Target, a DUF2493 domain-containing protein from Chloracidobacterium sp.: MKMMISGSRTIDSYELLDTAVTESGWEPTEILSGGASGVDTLAEQYAEQHGLPVTVFRPNWALHKRGAGHRRNEEMVIACDVLVALWDGNSRGTAQAVEFARRQGKDVYVKVARP

Starting binder, a nanobody: QVQLQESGGGSVQAGGSLRLSCVASGSVSSSDDFDWYRQAPGKQRELVAGIFPDGAALYGDFVKGRFTISRDNAKNTVYLQMDSLKPEDTAVYYCAARRRVRGGPQETYWGHGTQVTVSS

In silico complex, binder last:
């Protein structure tokens, strides 16, 4: 089971990420990370602590310019089996990833953490 | 196991407002997610709005603050307030419920749809 973990830049709590994965009830066998700071870094940390492989999807700024982050997230959604999203209730990037995942028929768990 | 009954669609002139309702029955829970989708002829179905158990909401980019999703858990009802309607909002609007099963695949239930027509 490939688990994409994504989230708002305002979220920096490893405990929140760990809680969200536990609450999902999914048992990942691989973590997909966007390679950025914030939740992406925490996702890689989660994989390390649980002995899971991680695949990092980096934006292609040369090809996609301003849309590189959005395009990278779409690639991750297509590759994943499930999405665990940590969302501050406001960030557009996380909301767009969730929206795309739902449209692709992926199972999504959203942990909302308001600042 | 979940039944969704939509209402509130109809015809309105551009700039007008409509309020859609979706009443859920059966095995629904306050922990379920609810969404509104829309589909115009010849186009793909697209997410309009979603609402989570704690009331946080997300919106499709085309909404641009014109629509508001809300829920009344006591009535198992989800609303979509649509203001400043434009002709491009003309579509069939569907309510969806996403029932979470911990550790399992998410179950999605669809309403029958309600037509919204916005004339210029």
């Amino acid at each position: 089971m490939k688990m994409m973990i994504s989230g708002s830049r305002t979220i920096d709590s490893y405990e929140l990420l760990d809680t969200a994965v536990t609450e999902s009830g999914w048992e990942p066998t691989e973590i997909l990370s966007g390679g950025a700071s914030g939740v992406d870094t925490l996702a890689e940390q989660y994989a390390e602590q649980h002995g899971l492989p991680v695949t990092v999807f980096r934006p292609n700024w040369a090809l996609h310019k301003r849309g590189a982050g959005h395009r990278r997230n779409e690639e991750m959604v297509i590759a994943c089996d499930v999405l665990v999203a940590l969302w501050d209730g406001n960030s557009r990037g996380t909301a767009q990833a969730v929206e795309f995942a739902r449209r692709q028929g992926k199972d999504v768990y959203v942990k909302v953490a308001r600042p | 196991q979940v039944q969704l009954q939509e209402s509130g669609g109809g015809s309105v002139q551009a700039g007008g407002s409509l309020r859609l309702s979706c009443v859920a029955s059966g095995s629904v829970s306050s922990s379920d997610d609810f969404d509104w989708y829309r589909q115009a002829p010849g186009k793909q179905r697209e997410l309009v709005a979603g609402i989570f158990p704690d009331g946080a909401a997300l919106y499709g980019d085309f909404v641009k603050g014109r629509f508001t999703i809300s829920r009344d858990n006591a009535k198992n009802t989800v609303y979509l307030q649509m203001d400043s309607l434009k002709p491009e909002d003309t579509a069939v609007y569907y309510c969806a419920a996403r029932r979470r099963v911990r550790g399992g695949p998410q179950e999605t239930y669809w309403g029958h749809g309600t037509q919204v027509t916005v004339s210029s």

Residues are numbered sequentially along each chain, without an antibody numbering scheme. At the site, the binder's CDR2 loop covers a hydrophobic patch formed by target Trp87, Val98, Val110 and Val112, with Arg114 at its edge. CDR1 faces target Arg102, on a helix, while CDR3 follows target residues 22 to 26 and the strand from Asp107 to Tyr109. Both chains have an Arg102.

All structures and outcomes are computed, with each change judged by how a structure prediction model rates the interface. Each candidate is made from, and compared with, the best design so far, called the parent.

## Candidate 1: positions 102 and 103

Changing binder arginine 102 to glutamine and glycine 103 to serine greatly reduces predicted binding. In the parent, these residues hydrogen-bond to the backbone of target Thr22 and Ser24, respectively. The model cannot place the candidate reliably. Glutamine has less reach than arginine, and serine allows fewer backbone shapes than glycine, so either could disturb the loop.

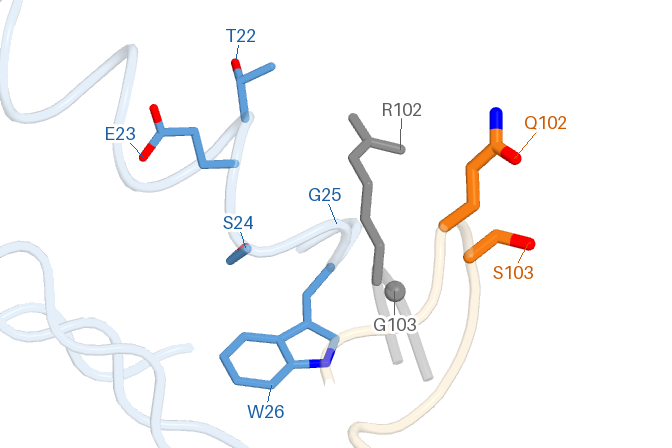
Binder arginine 102 to glutamine and glycine 103 to serine beside target Thr22 to Trp26, with old side chains gray, new ones orange and target residues blue. These views use one predicted model apiece and draw its polar contacts as dashes; the text follows the consensus of the predictions, so the two can differ.

## Candidate 2: position 58

With binder leucine 58 to methionine, predicted binding is essentially unchanged. Leucine rests against target Trp87 and Val98. The longer, more flexible methionine keeps both and reaches Ala95, while binder Phe52 picks up target Val112. The extra contacts bring no clear benefit, and the parent stays.

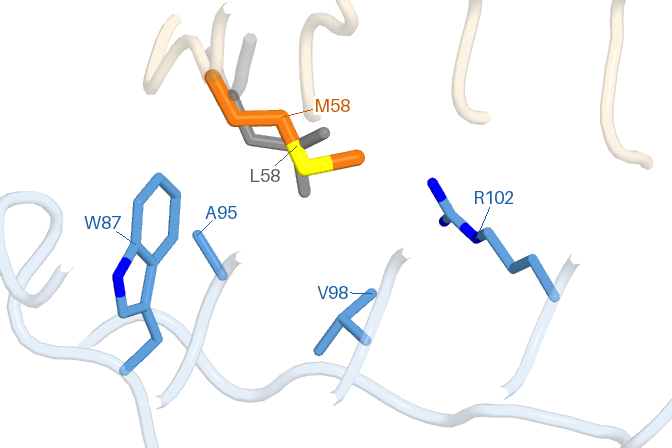
Binder leucine 58 to methionine, with target Trp87, Ala95, Val98 and Arg102.

## Candidate 3: positions 35 and 105

Binder aspartate 35 to asparagine, together with proline 105 to leucine, ranks far worse. The parent's Asp35 forms a salt bridge with target Arg102, and Pro105 only grazes target Asp107. The pair removes both a charge and a ring that restrains CDR3, and no dependable pose remains to show which matters.

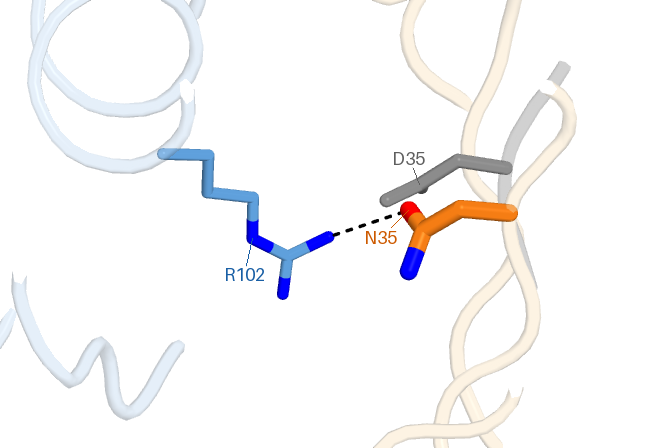
Binder aspartate 35 to asparagine, with target Arg102.

## Candidate 4: position 57

Predicted affinity falls with binder alanine 57 to tyrosine. Both residues merely brush target Trp87, so the large ring adds no useful packing. Nearby, binder Asp54 loses its salt bridge to target Arg114, suggesting that the extra bulk shifts CDR2.

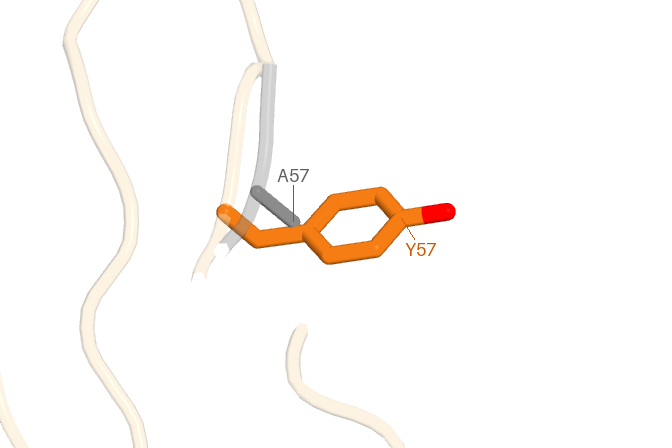
Binder alanine 57 to tyrosine, with no target residue close enough to draw.

## Candidate 5: position 35

Binder aspartate 35 to glutamine makes the design much less likely to bind, by the model. The parent's salt bridge to target Arg102 cannot form with a neutral amide, and the complex becomes too uncertain to read. Glutamine is also one carbon longer, so size may matter as well as the charge pairing present in this parent.

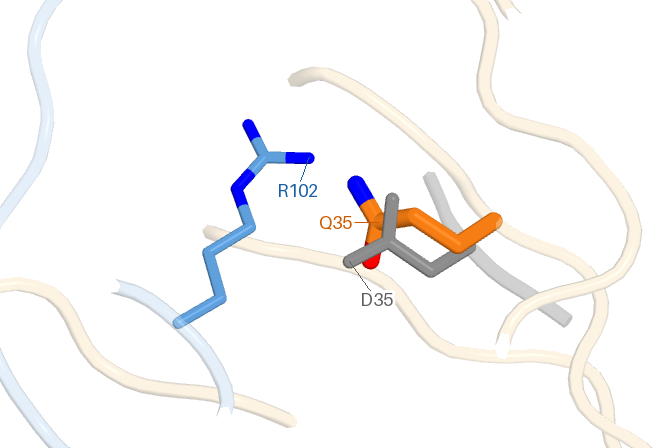
Binder aspartate 35 to glutamine, with target Arg102.

## Candidate 6: position 105

After binder proline 105 to isoleucine, predicted binding is weaker. Proline's faint contact with target Asp107 gives way to no lasting contact. Binder Arg100 and Arg102 lose hydrogen bonds to the backbone of target Glu23 and Thr22, and binder Asp54 loses its salt bridge to target Arg114. A branched hydrophobic residue probably unsettles the loop while offering the nearby carboxylate nothing.

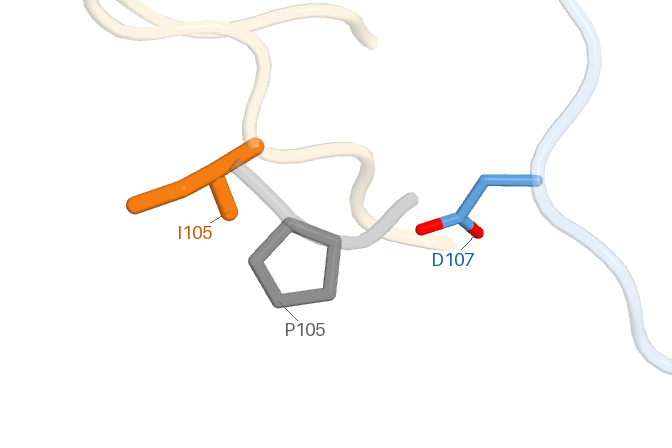
Binder proline 105 to isoleucine, with target Asp107.

## Candidate 7: positions 58 and 103

Combining binder leucine 58 to arginine with glycine 103 to asparagine lowers predicted affinity sharply. The parent uses Leu58 against target Trp87 and Val98, and Gly103 for a backbone hydrogen bond with target Ser24. The candidate has no trustworthy pose. A charge on the hydrophobic patch and the loss of a flexible glycine are both plausible causes.

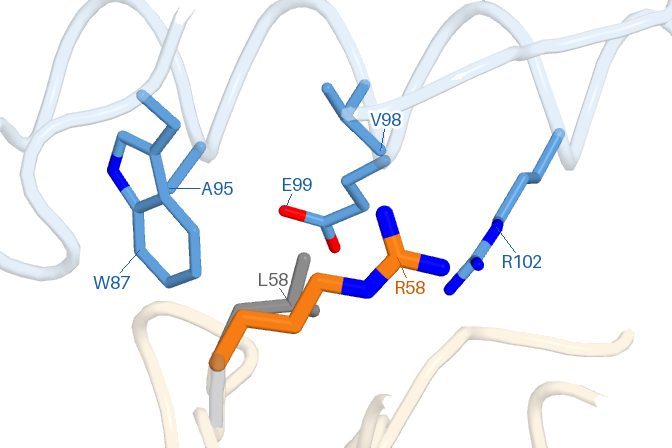
Binder leucine 58 to arginine, laid onto the parent's pose, with target Trp87, Ala95, Val98, Glu99 and Arg102.

## Candidate 8: positions 58 and 106

Binder leucine 58 to methionine, paired with glutamine 106 to asparagine, ranks better. Met58 again adds target Ala95, and binder Phe52 trades contact with target Arg102 for Val112. Asn106 keeps glutamine's packing against target Asp107 and its hydrogen bonds involving Asp107 and the Val108 backbone. Methionine alone made no difference, which points to the shorter amide or the combination, though the contacts do not show why. Both substitutions carry forward.

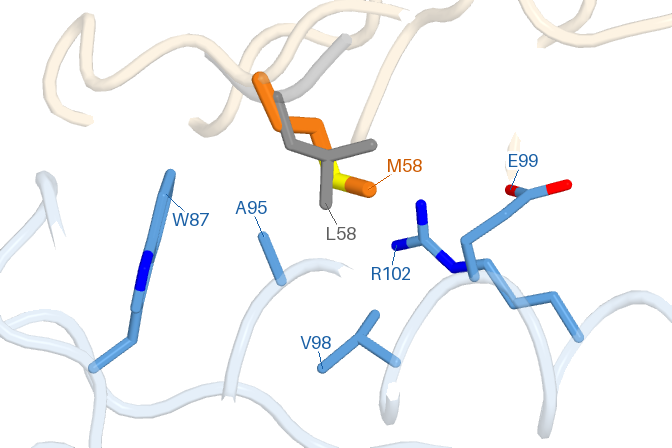
Binder leucine 58 to methionine, with target Trp87, Ala95, Val98, Glu99 and Arg102.

## Candidate 9: positions 52 and 102

Predicted binding is far weaker with binder phenylalanine 52 to leucine and arginine 102 to glutamine. The parent's Phe52 spans target Trp87, Val110 and Val112, a surface that leucine may be too small to cover. Binder Arg102 bonds to the backbone of target Thr22 and lies against Gly25. With two contact points altered and no convincing pose, neither can be singled out.

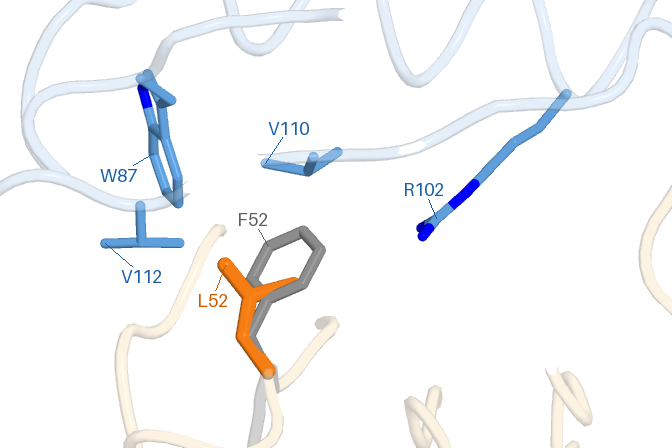
Binder phenylalanine 52 to leucine, laid onto the parent's pose, with target Trp87, Arg102, Val110 and Val112.

## Candidate 10: position 54

Binder aspartate 54 to tryptophan ranks far worse. Aspartate sits against target Val112 and forms a salt bridge with Arg114, whereas the candidate finds no settled position on the target. This edge of the patch seems to suit a small acid better than a bulky, uncharged ring.

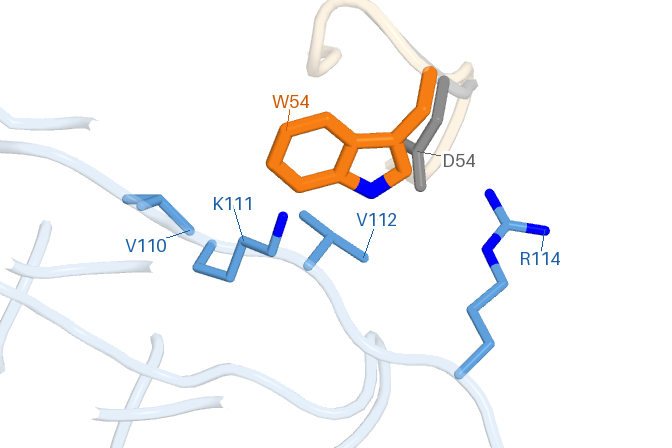
Binder aspartate 54 to tryptophan, laid onto the parent's pose, with target Val110, Lys111, Val112 and Arg114.

## Candidate 11: position 100

Predicted affinity rises with binder arginine 100 to histidine. Arginine hydrogen-bonds to the backbone of target Glu23 and Ser24 and lies against Ser24 and Tyr109. Histidine gives up the Glu23 bond, keeps the rest and adds packing with target Trp26. A compact ring that can still hydrogen-bond probably fits better between the two aromatic residues. This becomes the parent.

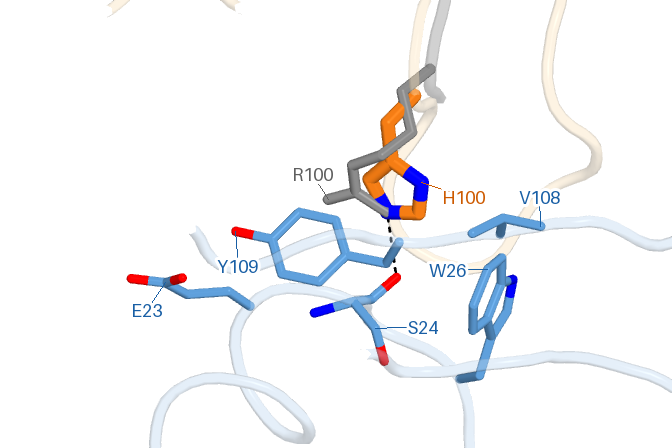
Binder arginine 100 to histidine, with target Glu23, Ser24, Trp26, Val108 and Tyr109.

## Candidate 12: positions 33 and 105

With binder aspartate 33 to glutamate and proline 105 to arginine, predicted binding is improved. Asp33 bridged to target Arg102 at the start but has no consistent contact in this parent, and the longer glutamate restores that salt bridge. Where proline hardly met target Asp107, Arg105 packs against it, forms a salt bridge and also hydrogen-bonds to the backbone of target Gly105. Either new charge pair could account for the gain, and both substitutions are kept.

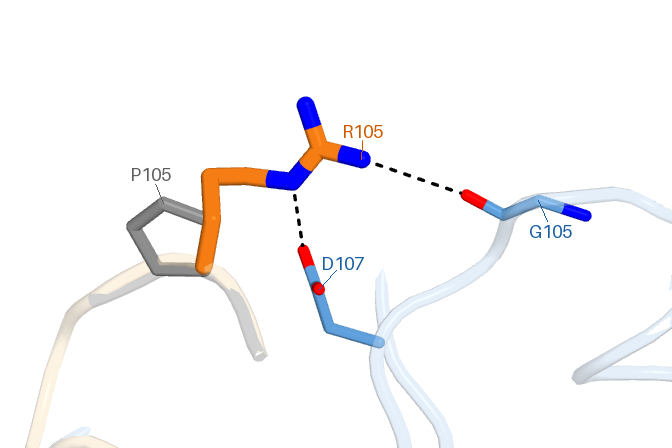
Binder proline 105 to arginine, with target Gly105 and Asp107.

## Candidate 13: position 98

Binder arginine 98 to glutamate reduces predicted binding. Arginine lies against target Arg102 despite their shared positive charge. Glutamate could in principle pair with that residue, but it scarcely reaches it. The long side chain's packing apparently outweighs the repulsion, so a nearby like charge is not necessarily a flaw.

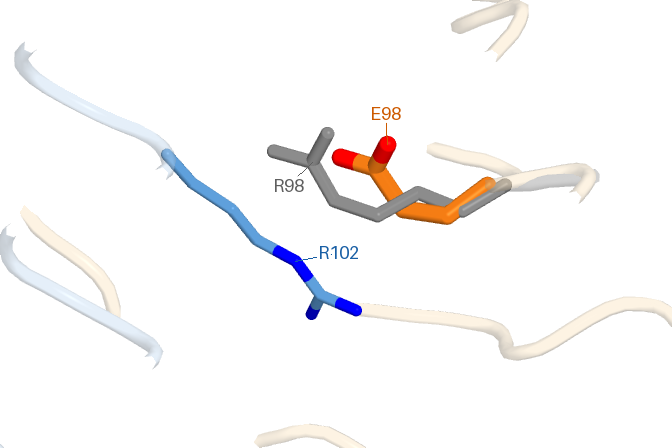
Binder arginine 98 to glutamate, with target Arg102.

## Candidate 14: positions 100 and 106

Reverting binder histidine 100 to arginine and asparagine 106 to glutamine makes predicted binding much weaker. In the parent, His100 nestles among target Ser24, Trp26 and Tyr109, and Asn106 holds Asp107 and Val108. The longer residues may fit poorly in the altered loop. Both sat in a modelled complex at the start, however, so the contacts do not explain why the pose is now wholly uncertain.

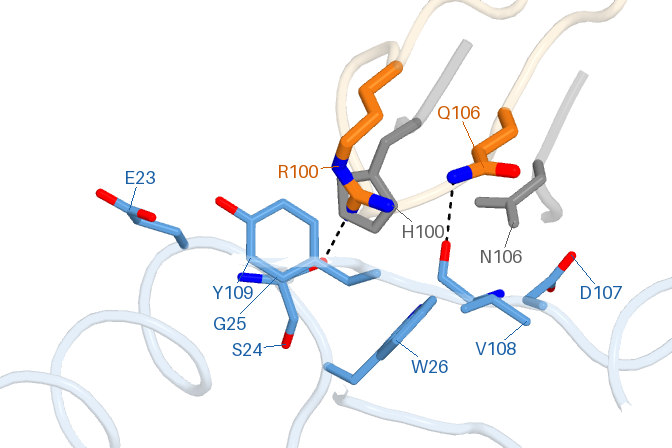
Binder histidine 100 to arginine and asparagine 106 to glutamine, with target Glu23 to Trp26 and Asp107 to Tyr109.

## Candidate 15: position 35

Binder aspartate 35 to asparagine, this time alone, makes predicted binding stronger. By now Asp35 has only marginal contact with target Arg102, as does its replacement. The changes lie elsewhere: binder Tyr37 hydrogen-bonds to target Glu99, and binder Gln44 and the Arg45 backbone bond to target Arg103, while binder Met58 leaves target Val98.

With Glu33 supplying the salt bridge, removing a spare charge at the same size may let the framework settle against the helix. Candidate 3 carried this substitution with Leu105 and a different parent, so context matters. Asn35 carries forward.

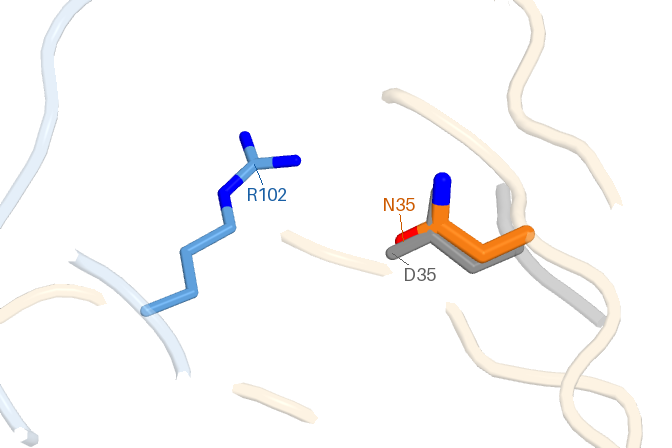
Binder aspartate 35 to asparagine, with target Arg102.

## Candidate 16: position 56

Binder alanine 56 to aspartate ranks worse. Alanine rests on target Trp87, while aspartate instead contacts Val112 and forms a salt bridge with Arg114. Binder Asp54 loses its own bridge to that arginine, so the new acid seems only to replace the old one. Binder Tyr37 gains packing on target Glu99, but binder Gln44 loses its bond to target Arg103.

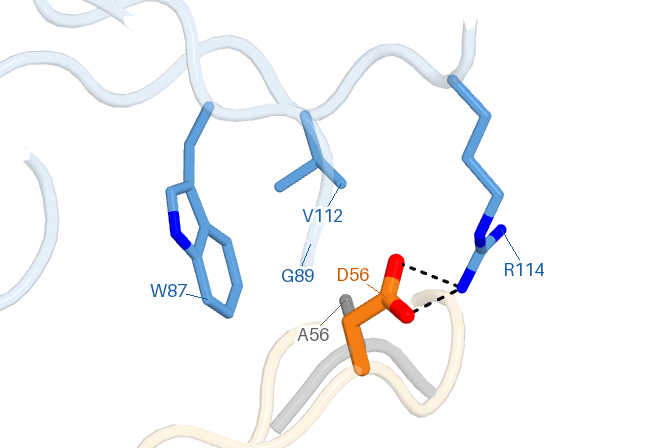
Binder alanine 56 to aspartate, with target Trp87, Gly89, Val112 and Arg114.

## Candidate 17: position 106

Predicted affinity drops with binder asparagine 106 to glutamine. The backbone hydrogen bond to target Asp107 survives, but the packing there and the bond to Val108 disappear. Binder Tyr37, Arg45 and Arg105 also lose hydrogen bonds, although Met58 regains target Val98. This isolates the preference for asparagine and suggests that one extra carbon puts the amide out of register in this parent.

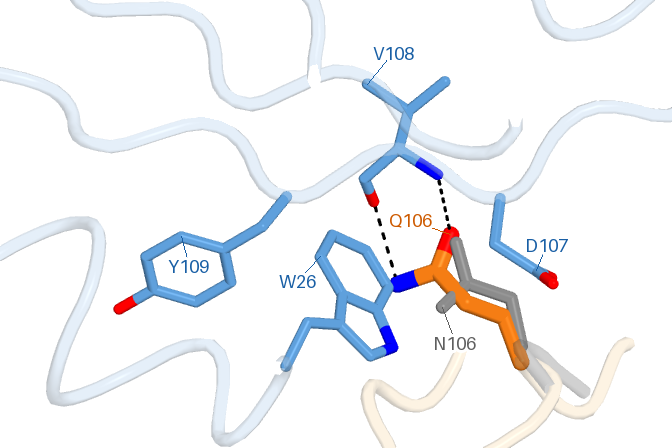
Binder asparagine 106 to glutamine, with target Trp26, Asp107, Val108 and Tyr109.

## Candidate 18: position 58

Binder methionine 58 to leucine leaves the design less likely to bind, by the model. Methionine touches target Trp87 and Ala95, whereas leucine reaches only Trp87. The two ranked alike in candidate 2, when both also touched Val98, so methionine's reach may count only once that contact is gone.

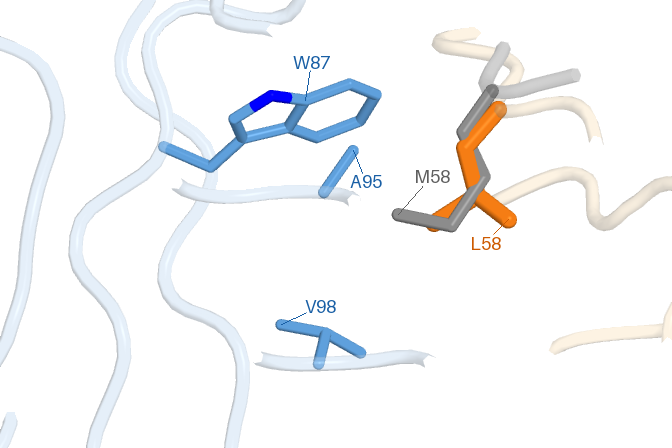
Binder methionine 58 to leucine, with target Trp87, Ala95 and Val98.

## The resulting design

Candidate 15 is the best overall and ranks far better than the start, with a confidently predicted interface. Its substituted residues are Glu33, Asn35, Met58, His100, Arg105 and Asn106.

Final sequence: QVQLQESGGGSVQAGGSLRLSCVASGSVSSSDEFNWYRQAPGKQRELVAGIFPDGAAMYGDFVKGRFTISRDNAKNTVYLQMDSLKPEDTAVYYCAARRHVRGGRNETYWGHGTQVTVSS

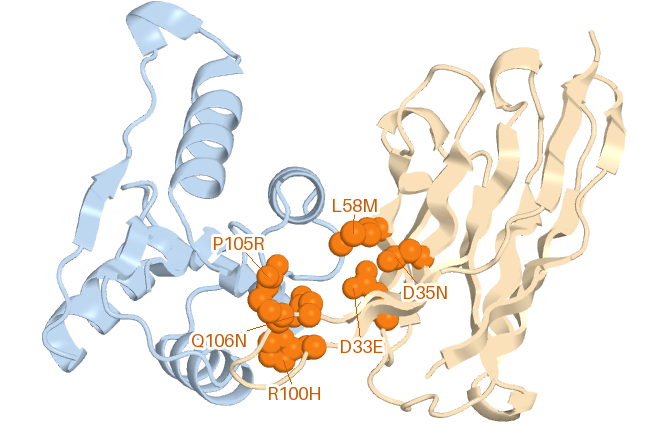
The final complex, with the target pale blue, the binder pale orange and side chains that differ from the start as orange spheres.

## What this target wants

The predictions favor hydrophobic cover for the patch around target Trp87, supplied by binder Phe52, a small Ala56 and a flexible Met58. Around it, they favor matched charges: binder Asp54 with target Arg114, Glu33 with target Arg102, and Arg105 with target Asp107. Binder Arg98 is best kept for its packing, and position 35 prefers a short, neutral amide in the design that has Glu33. The framework adds polar contacts from binder Tyr37, Gln44, Arg45 and Asp61 to target Glu99, Arg103, Arg92 and Gln96.

In CDR3, the predictions favor compact hydrogen-bonding residues, histidine at 100 and asparagine at 106. Binder Arg102, Gly103 and Gly104 hold target residues 22 to 26, though 102 and 103 were changed only alongside other positions and 104 not at all. The model disfavors bulky rings at binder positions 54 and 57, a competing acid at 56, glutamate at 98, isoleucine at 105 and glutamine at 35 or 106.